Researcher: How does the starting design sit? It is a nanobody against a DUF5666 domain-containing protein from Myxococcia, with each chain numbered sequentially.

Target: MMRRLLVPLAALALTAACAKGATTAGPAKLRAVDYHPLAIGNQWTYAGRMLGQPVEKTITIQGMKEGFFADDANGLLKVDVEGLRDEKRYLLREPIMVGKTWSAVVSVASTERFEIADVGFTANTPAGSFHDCVLVRATNRADAERSLRSEWTFAPNVGIVRISITAVVNGREIPQGSLLELTSYKLAVPKP

Starting design: EVQLQASGGGLVQAGGSLRLSCAASGRLSDRYVMAWFRQAPGKEREFVTAINWGNGDTSYTDSVKGRFTISRDNAKNTVYLEMNSLKPEDTAVYYCATGEAYLWWEPYTSEGYDYWGQGTQVTVSS

This is the structural model for those sequences.
Amino acid sequence: MMRRLLVPLAALALTAACAKGATTAGPAKLRAVDYHPLAIGNQWTYAGRMLGQPVEKTITIQGMKEGFFADDANGLLKVDVEGLRDEKRYLLREPIMVGKTWSAVVSVASTERFEIADVGFTANTPAGSFHDCVLVRATNRADAERSLRSEWTFAPNVGIVRISITAVVNGREIPQGSLLELTSYKLAVPKP
Amino acid sequence: EVQLQASGGGLVQAGGSLRLSCAASGRLSDRYVMAWFRQAPGKEREFVTAINWGNGDTSYTDSVKGRFTISRDNAKNTVYLEMNSLKPEDTAVYYCATGEAYLWWEPYTSEGYDYWGQGTQVTVSS
């Protein structure tokens, strides 16, 4: 029986047996912009814990600045032919397939390394179950003993649905309550 | 490079008030977030509050909401923490910290703060 065929390639026109065989690639026809829709009025609300503290945050895209979509939390995002990025780094880079890697210098003397670690899975959050998700894993080595692993999950036609952060010290993961999950979202309705 | 100087700590009775200051060297861009952390004896350092330098947005840990207020003075490159209705549980060394944030969740991570001030002791007696 088929266990990997959850992305209906059939949406394409017809049949296909197997679609899926490609569990290491993103869904057919989906591009970075499909994993984080950017339009004025798009809004996402997250809740969870970071630094041991409860967090609830709503992010709303309010306008454009220098070719980026600008939100009310001082974030700037755009999509170009290579992927979804902010001012310093790609958060998701094409081709969207397991094993895609890239890097960026993101802070003083710090390089962040990124990998698409999983595609095509279901993420369950308070906002719902999202299928065909993509997981990006970022590793930032702060020094010889300490690194930070950040992961964010994209859902098609939604955006980021989960953010988790784990510290690794002396080779060991420190127990971490840093997890934010989407609790609701609203995408702007296209005009006629 | 940014250097931070925290001041204003001291001993105060429960129910009292204190104002902490944190002055930054040099000019901060709109990408900076300024934060206060605290560490009580025997406990992990914890987030208290932060303010986005560019737009003034603030965040607070639940245990201080309604009692603590962070504010900024851009002309003086300084943030302030007004602490009211102080409780013995607020006793800690308070540290200010700053860093650039480009992703909205970065101010909520300790690794997003590249520069840390010396701590200032706050002691609340019962």

Modeller: Mostly through CDR3. Its W104 and W105 nestle among hydrophobic target residues, including I59, I160 and I163. Binder Y102 lies against target E87 and K88, while binder R31 and E106 form salt bridges with target E87 and R89, respectively. All structures and binding effects here are computed estimates, untested by experiment.

Researcher: Is complex formation predicted to be favoured or disfavoured by Y102K, in CDR3?

Modeller: Strongly disfavoured, so the start remains the incumbent. The tyrosine's contacts with target E87 and K88 vanish, and lysine only grazes target V106. A positive charge may be unwelcome near the target's K88 and R89.

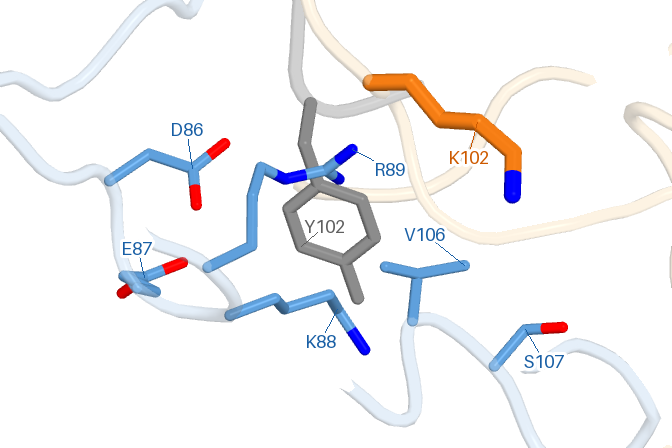
Y102K near target E87, K88 and R89, with the old side chain gray, the new one orange and target residues blue. The close-ups each come from a single predicted structure, whose polar contacts are dashed; the description keeps to bonds found in a majority of the models.

Researcher: How does P107R, also in CDR3, fare against the incumbent?

Modeller: It fares better in the predictions and becomes the incumbent. Proline had no lasting contact, whereas arginine hydrogen-bonds to the backbone of target A73. That bond, or a loop freed from proline's rigidity, may outweigh the like charge of nearby target K57.

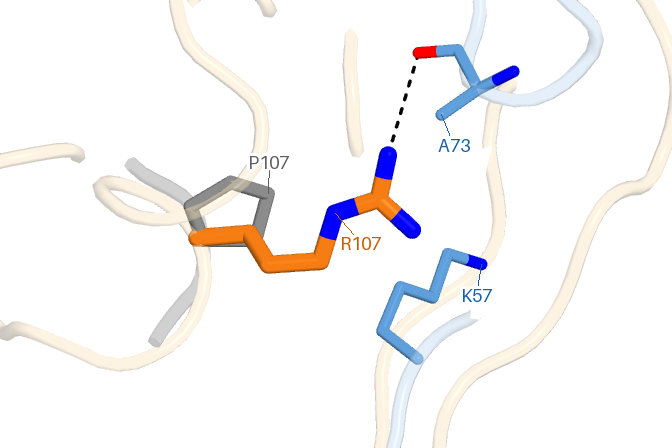
P107R with target K57 and A73.

Researcher: True or false: Y102L strengthens predicted binding.

Modeller: True, and it is carried forward. Leucine gives up the ring's contacts and only brushes target N74, but binder E100 and A101 gain backbone hydrogen bonds to target K88 and R89. A smaller, uncharged residue seems to let the loop settle there, which suggests lysine's problem was its charge.

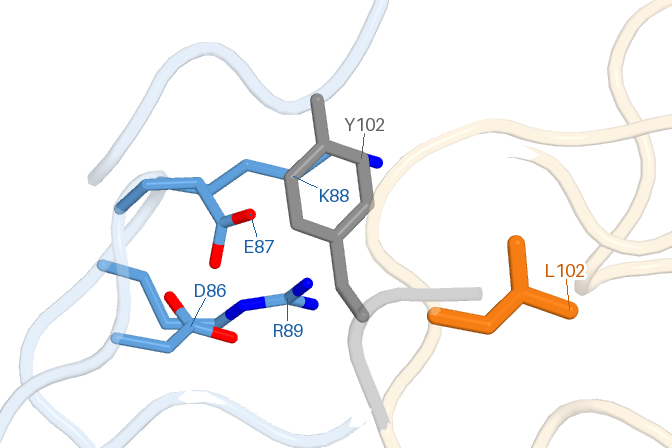
Y102L beside target residues D86 to R89.

Researcher: Say whether the neighbouring A101Q raises predicted binding.

Modeller: It doesn't; binding is flat and alanine stays. Both residues touch target E87 and K88 and bond to R89 through the backbone, so the longer side chain apparently adds little.

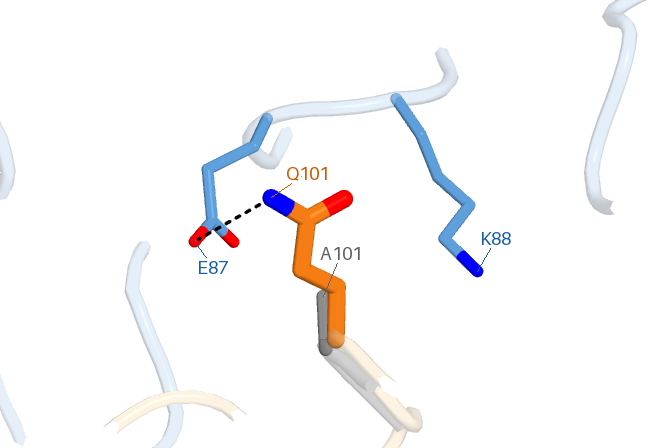
A101Q with target E87 and K88.

Researcher: How would D57E, in CDR2, change engagement with the target?

Modeller: Modelled engagement is essentially unchanged, so the incumbent stands. Either acid forms a salt bridge with target K57, and glutamate's added contact with target A73 brings no evident benefit.

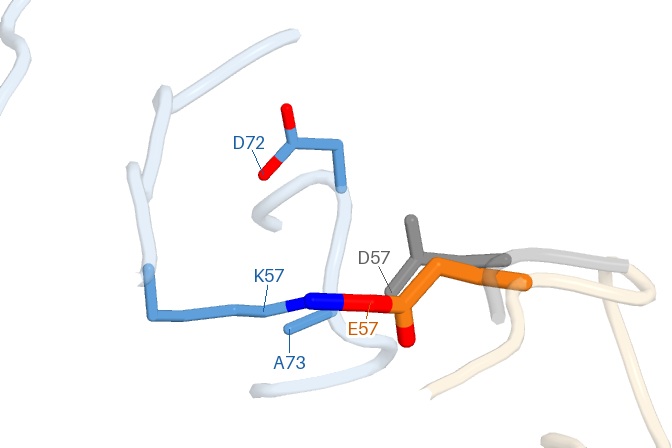
D57E with target K57, D72 and A73.

Researcher: Is predicted binding worse or better with R31N, in CDR1?

Modeller: Neither, and arginine stays. Asparagine loses contact with target L76 and some bonding to N74, but keeps a backbone bond to N74. It also replaces the salt bridge to target E87 with a hydrogen bond, which may be enough.

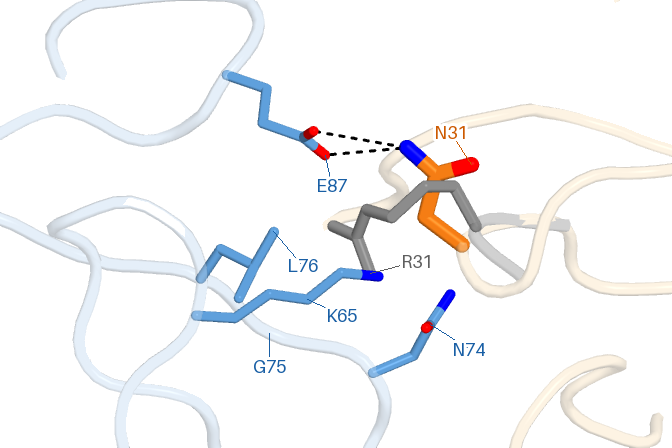
R31N with target N74, L76 and E87.

Researcher: Do the predictions favour or disfavour the complex with N52A/Y108W/G112K?

Modeller: They favour it, and this design becomes the incumbent. In CDR2, alanine touches target N74 as asparagine did. In CDR3, tryptophan covers target M50 and V55 as tyrosine did. Where glycine had no stable partner, binder K112 forms a salt bridge with target E112 and a hydrogen bond with N140. Those links could explain the gain, but the mutations arrive together, so none can take the credit.

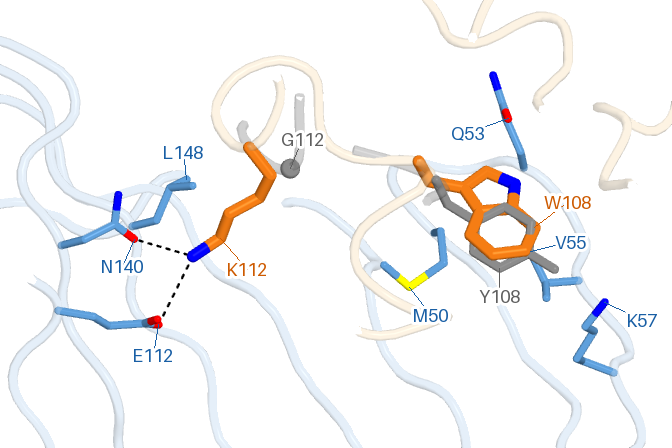
Y108W and G112K with target M50, V55, E112 and N140.

Researcher: How does R31S/N55L/R107T fare against the incumbent?

Modeller: It is predicted to fare worse and is dropped. Serine keeps only a backbone bond to target N74, losing L76 and the E87 salt bridge. Leucine, in CDR2, touches target D72 but lacks asparagine's hydrogen bond to its backbone. Threonine loses the bond to target A73. The combined loss of polar links may be the cause.

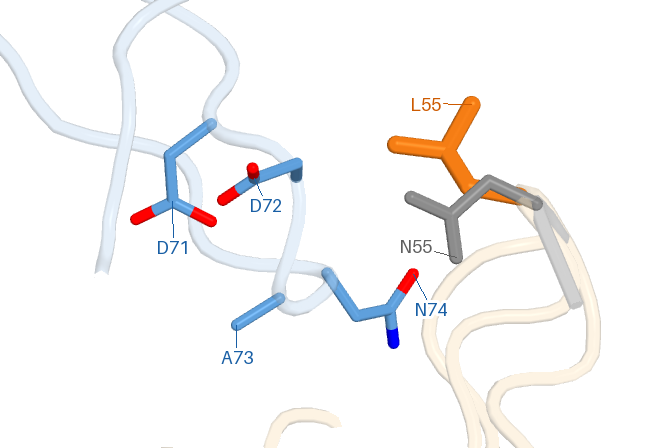
N55L beside target residues D71 to N74.

Researcher: True or false: W104L/W108Q/K112T, all in CDR3, strengthens predicted binding.

Modeller: False; it gets far weaker, and the incumbent holds. Binder W104 spanned target Y46, K57, I59 and L180, of which leucine retains only K57. Glutamine touches target M50 and L51 but leaves V55, and threonine loses the links to target E112 and N140. The nanobody also shifts position. Losing aromatic bulk over a hydrophobic surface plausibly hurts, though no mutation is isolated.

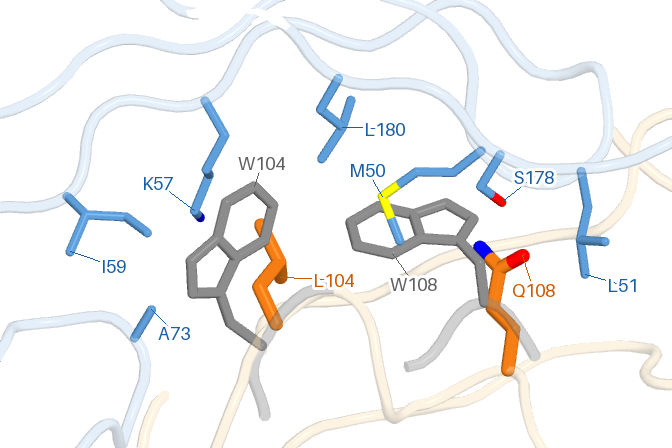
W104L and W108Q with target M50, L51, K57, I59 and L180.

Researcher: Say whether Y115D, at the end of CDR3, raises predicted binding.

Modeller: It doesn't; binding is level and tyrosine stays. The ring only skims target V108 and aspartate finds no regular partner, so this position looks peripheral.

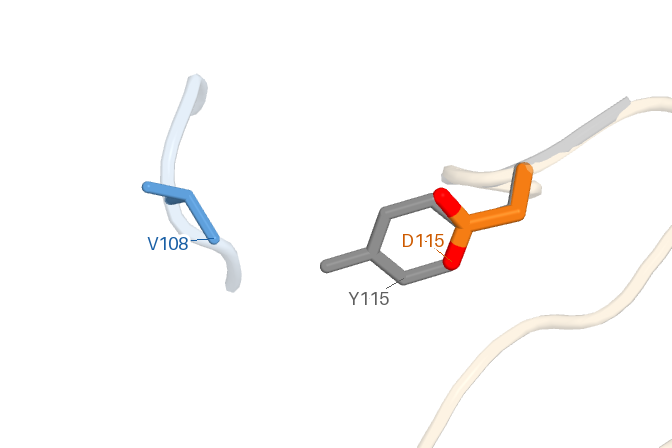
Y115D near target V108.

Researcher: How would L103H, in CDR3, change engagement?

Modeller: It leaves predicted engagement about the same and is not kept. Leucine rests against target R89, L91 and W152, while histidine meets target L77 and hydrogen-bonds to D86. That new bond may offset the hydrophobic contact lost here and at binder W105.

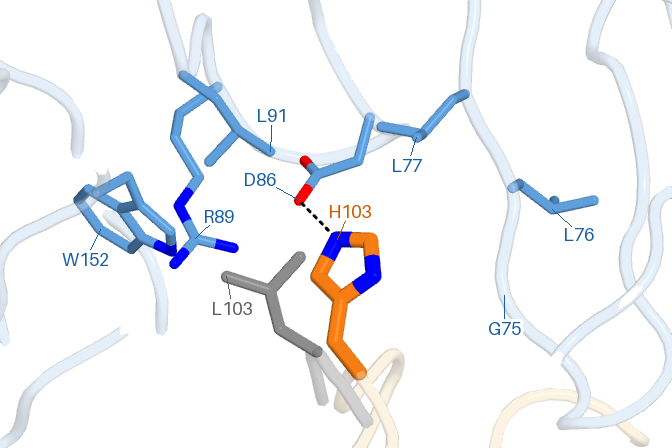
L103H with target L77, D86, R89, L91 and W152.

Researcher: On the present incumbent, is predicted binding worse or better with R31N?

Modeller: Again neither, so arginine remains. This time asparagine makes only glancing contact with target N74, E87 and K88, while binder E100 gains a salt bridge to K88. Arginine's own salt bridge appears dispensable.

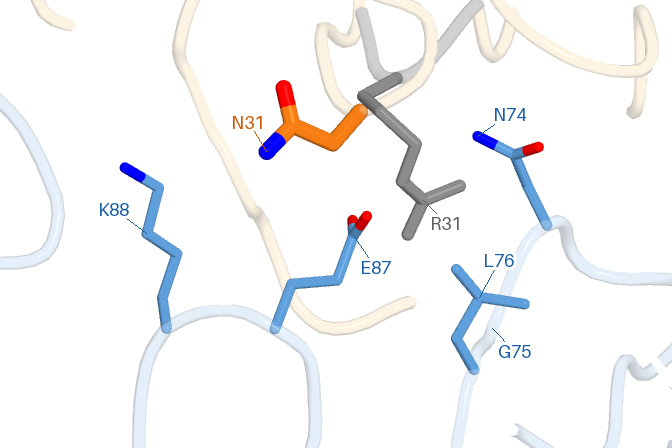
R31N with target N74, L76, E87 and K88.

Researcher: Is complex formation expected to be favoured or disfavoured by D30E/L103N/R107K?

Modeller: Disfavoured, and the incumbent stays. In CDR1, glutamate keeps the salt bridge to target K65 but loses the backbone bond to N74. Asparagine trades leucine's packing for a hydrogen bond to target D86, and lysine preserves the bond to target A73. Histidine made a similar trade at binder position 103 without a penalty, so these contacts don't identify a culprit.

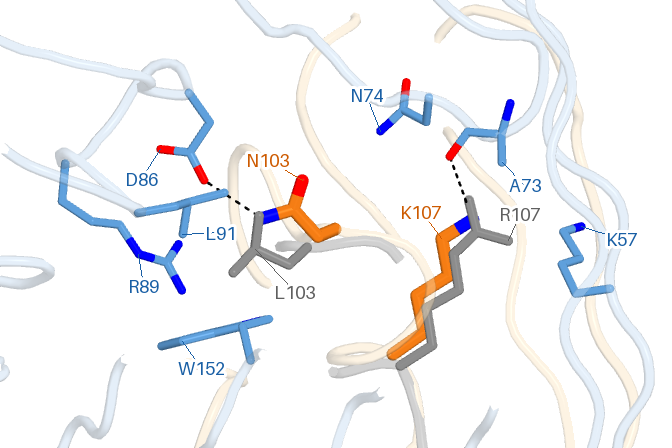
L103N and R107K with target K57, A73, D86, L91 and W152.

Researcher: How does W105Y compare with the incumbent?

Modeller: It fares about equally in the predictions, so tryptophan stays. Tyrosine keeps contact with target I163, loses I160, and hydrogen-bonds to W152 where tryptophan lay against it. A smaller aromatic ring with a hydroxyl seems an adequate substitute.

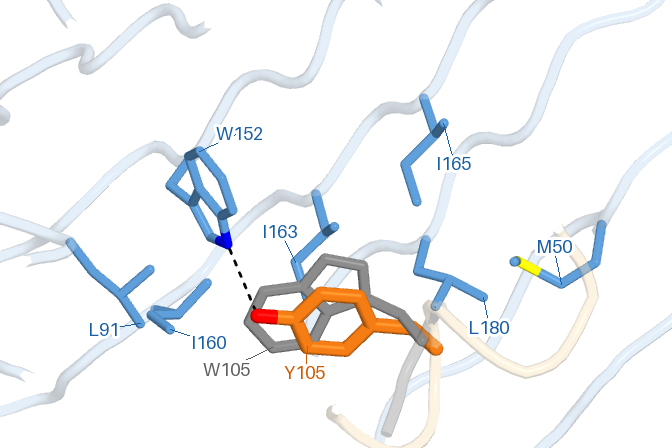
W105Y with target W152, I160 and I163.

Researcher: True or false: the reversion W108Y strengthens predicted binding.

Modeller: False; it is essentially unchanged, and tryptophan is retained. Both rings cover target M50 and V55. This suggests the earlier gain from N52A/Y108W/G112K owes more to the other mutations.

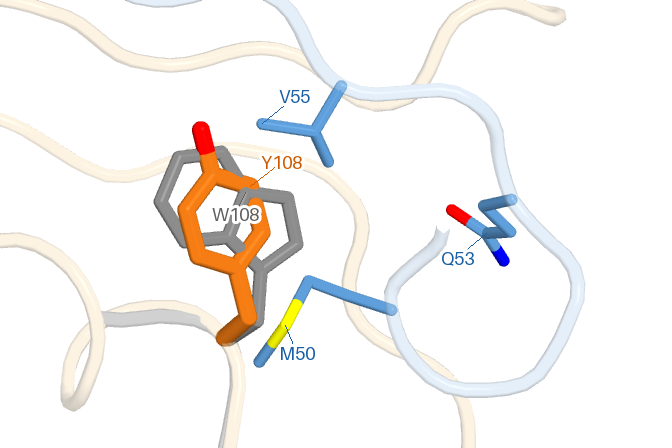
W108Y with target M50, Q53 and V55.

Researcher: Which design is best overall?

Modeller: The incumbent, carrying N52A/Y102L/P107R/Y108W/G112K. It is predicted to bind far better than the start, with a confidently modelled interface.

Final design: EVQLQASGGGLVQAGGSLRLSCAASGRLSDRYVMAWFRQAPGKEREFVTAIAWGNGDTSYTDSVKGRFTISRDNAKNTVYLEMNSLKPEDTAVYYCATGEALLWWERWTSEKYDYWGQGTQVTVSS

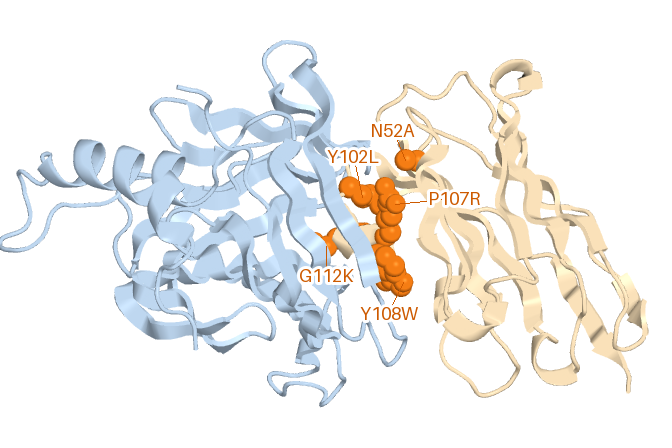
The final complex, with the target pale blue, the binder pale orange and side chains that differ from the start as orange spheres.

Researcher: What does this target want from a binder?

Modeller: The predictions favour an aromatic CDR3 core, with W104 against target Y46, I59 and L180, and tryptophan or tyrosine at binder positions 105 and 108. Binder position 103 accepts leucine or histidine. At 102 they favour uncharged leucine, with the neighbouring backbone bonding to target K88 and R89.

Around that core, they favour polar links: binder R107 to the backbone of target A73 and, with less certainty, binder K112 to target E112 and N140. Either acid at binder position 57 pairs with target K57, and binder positions 31, 101 and 115 tolerate the individual substitutions tried.

They argue against lysine at binder position 102, against removing several polar links along target D72 to N74 at once, and against shrinking W104 and W108 together with the loss of the binder's K112.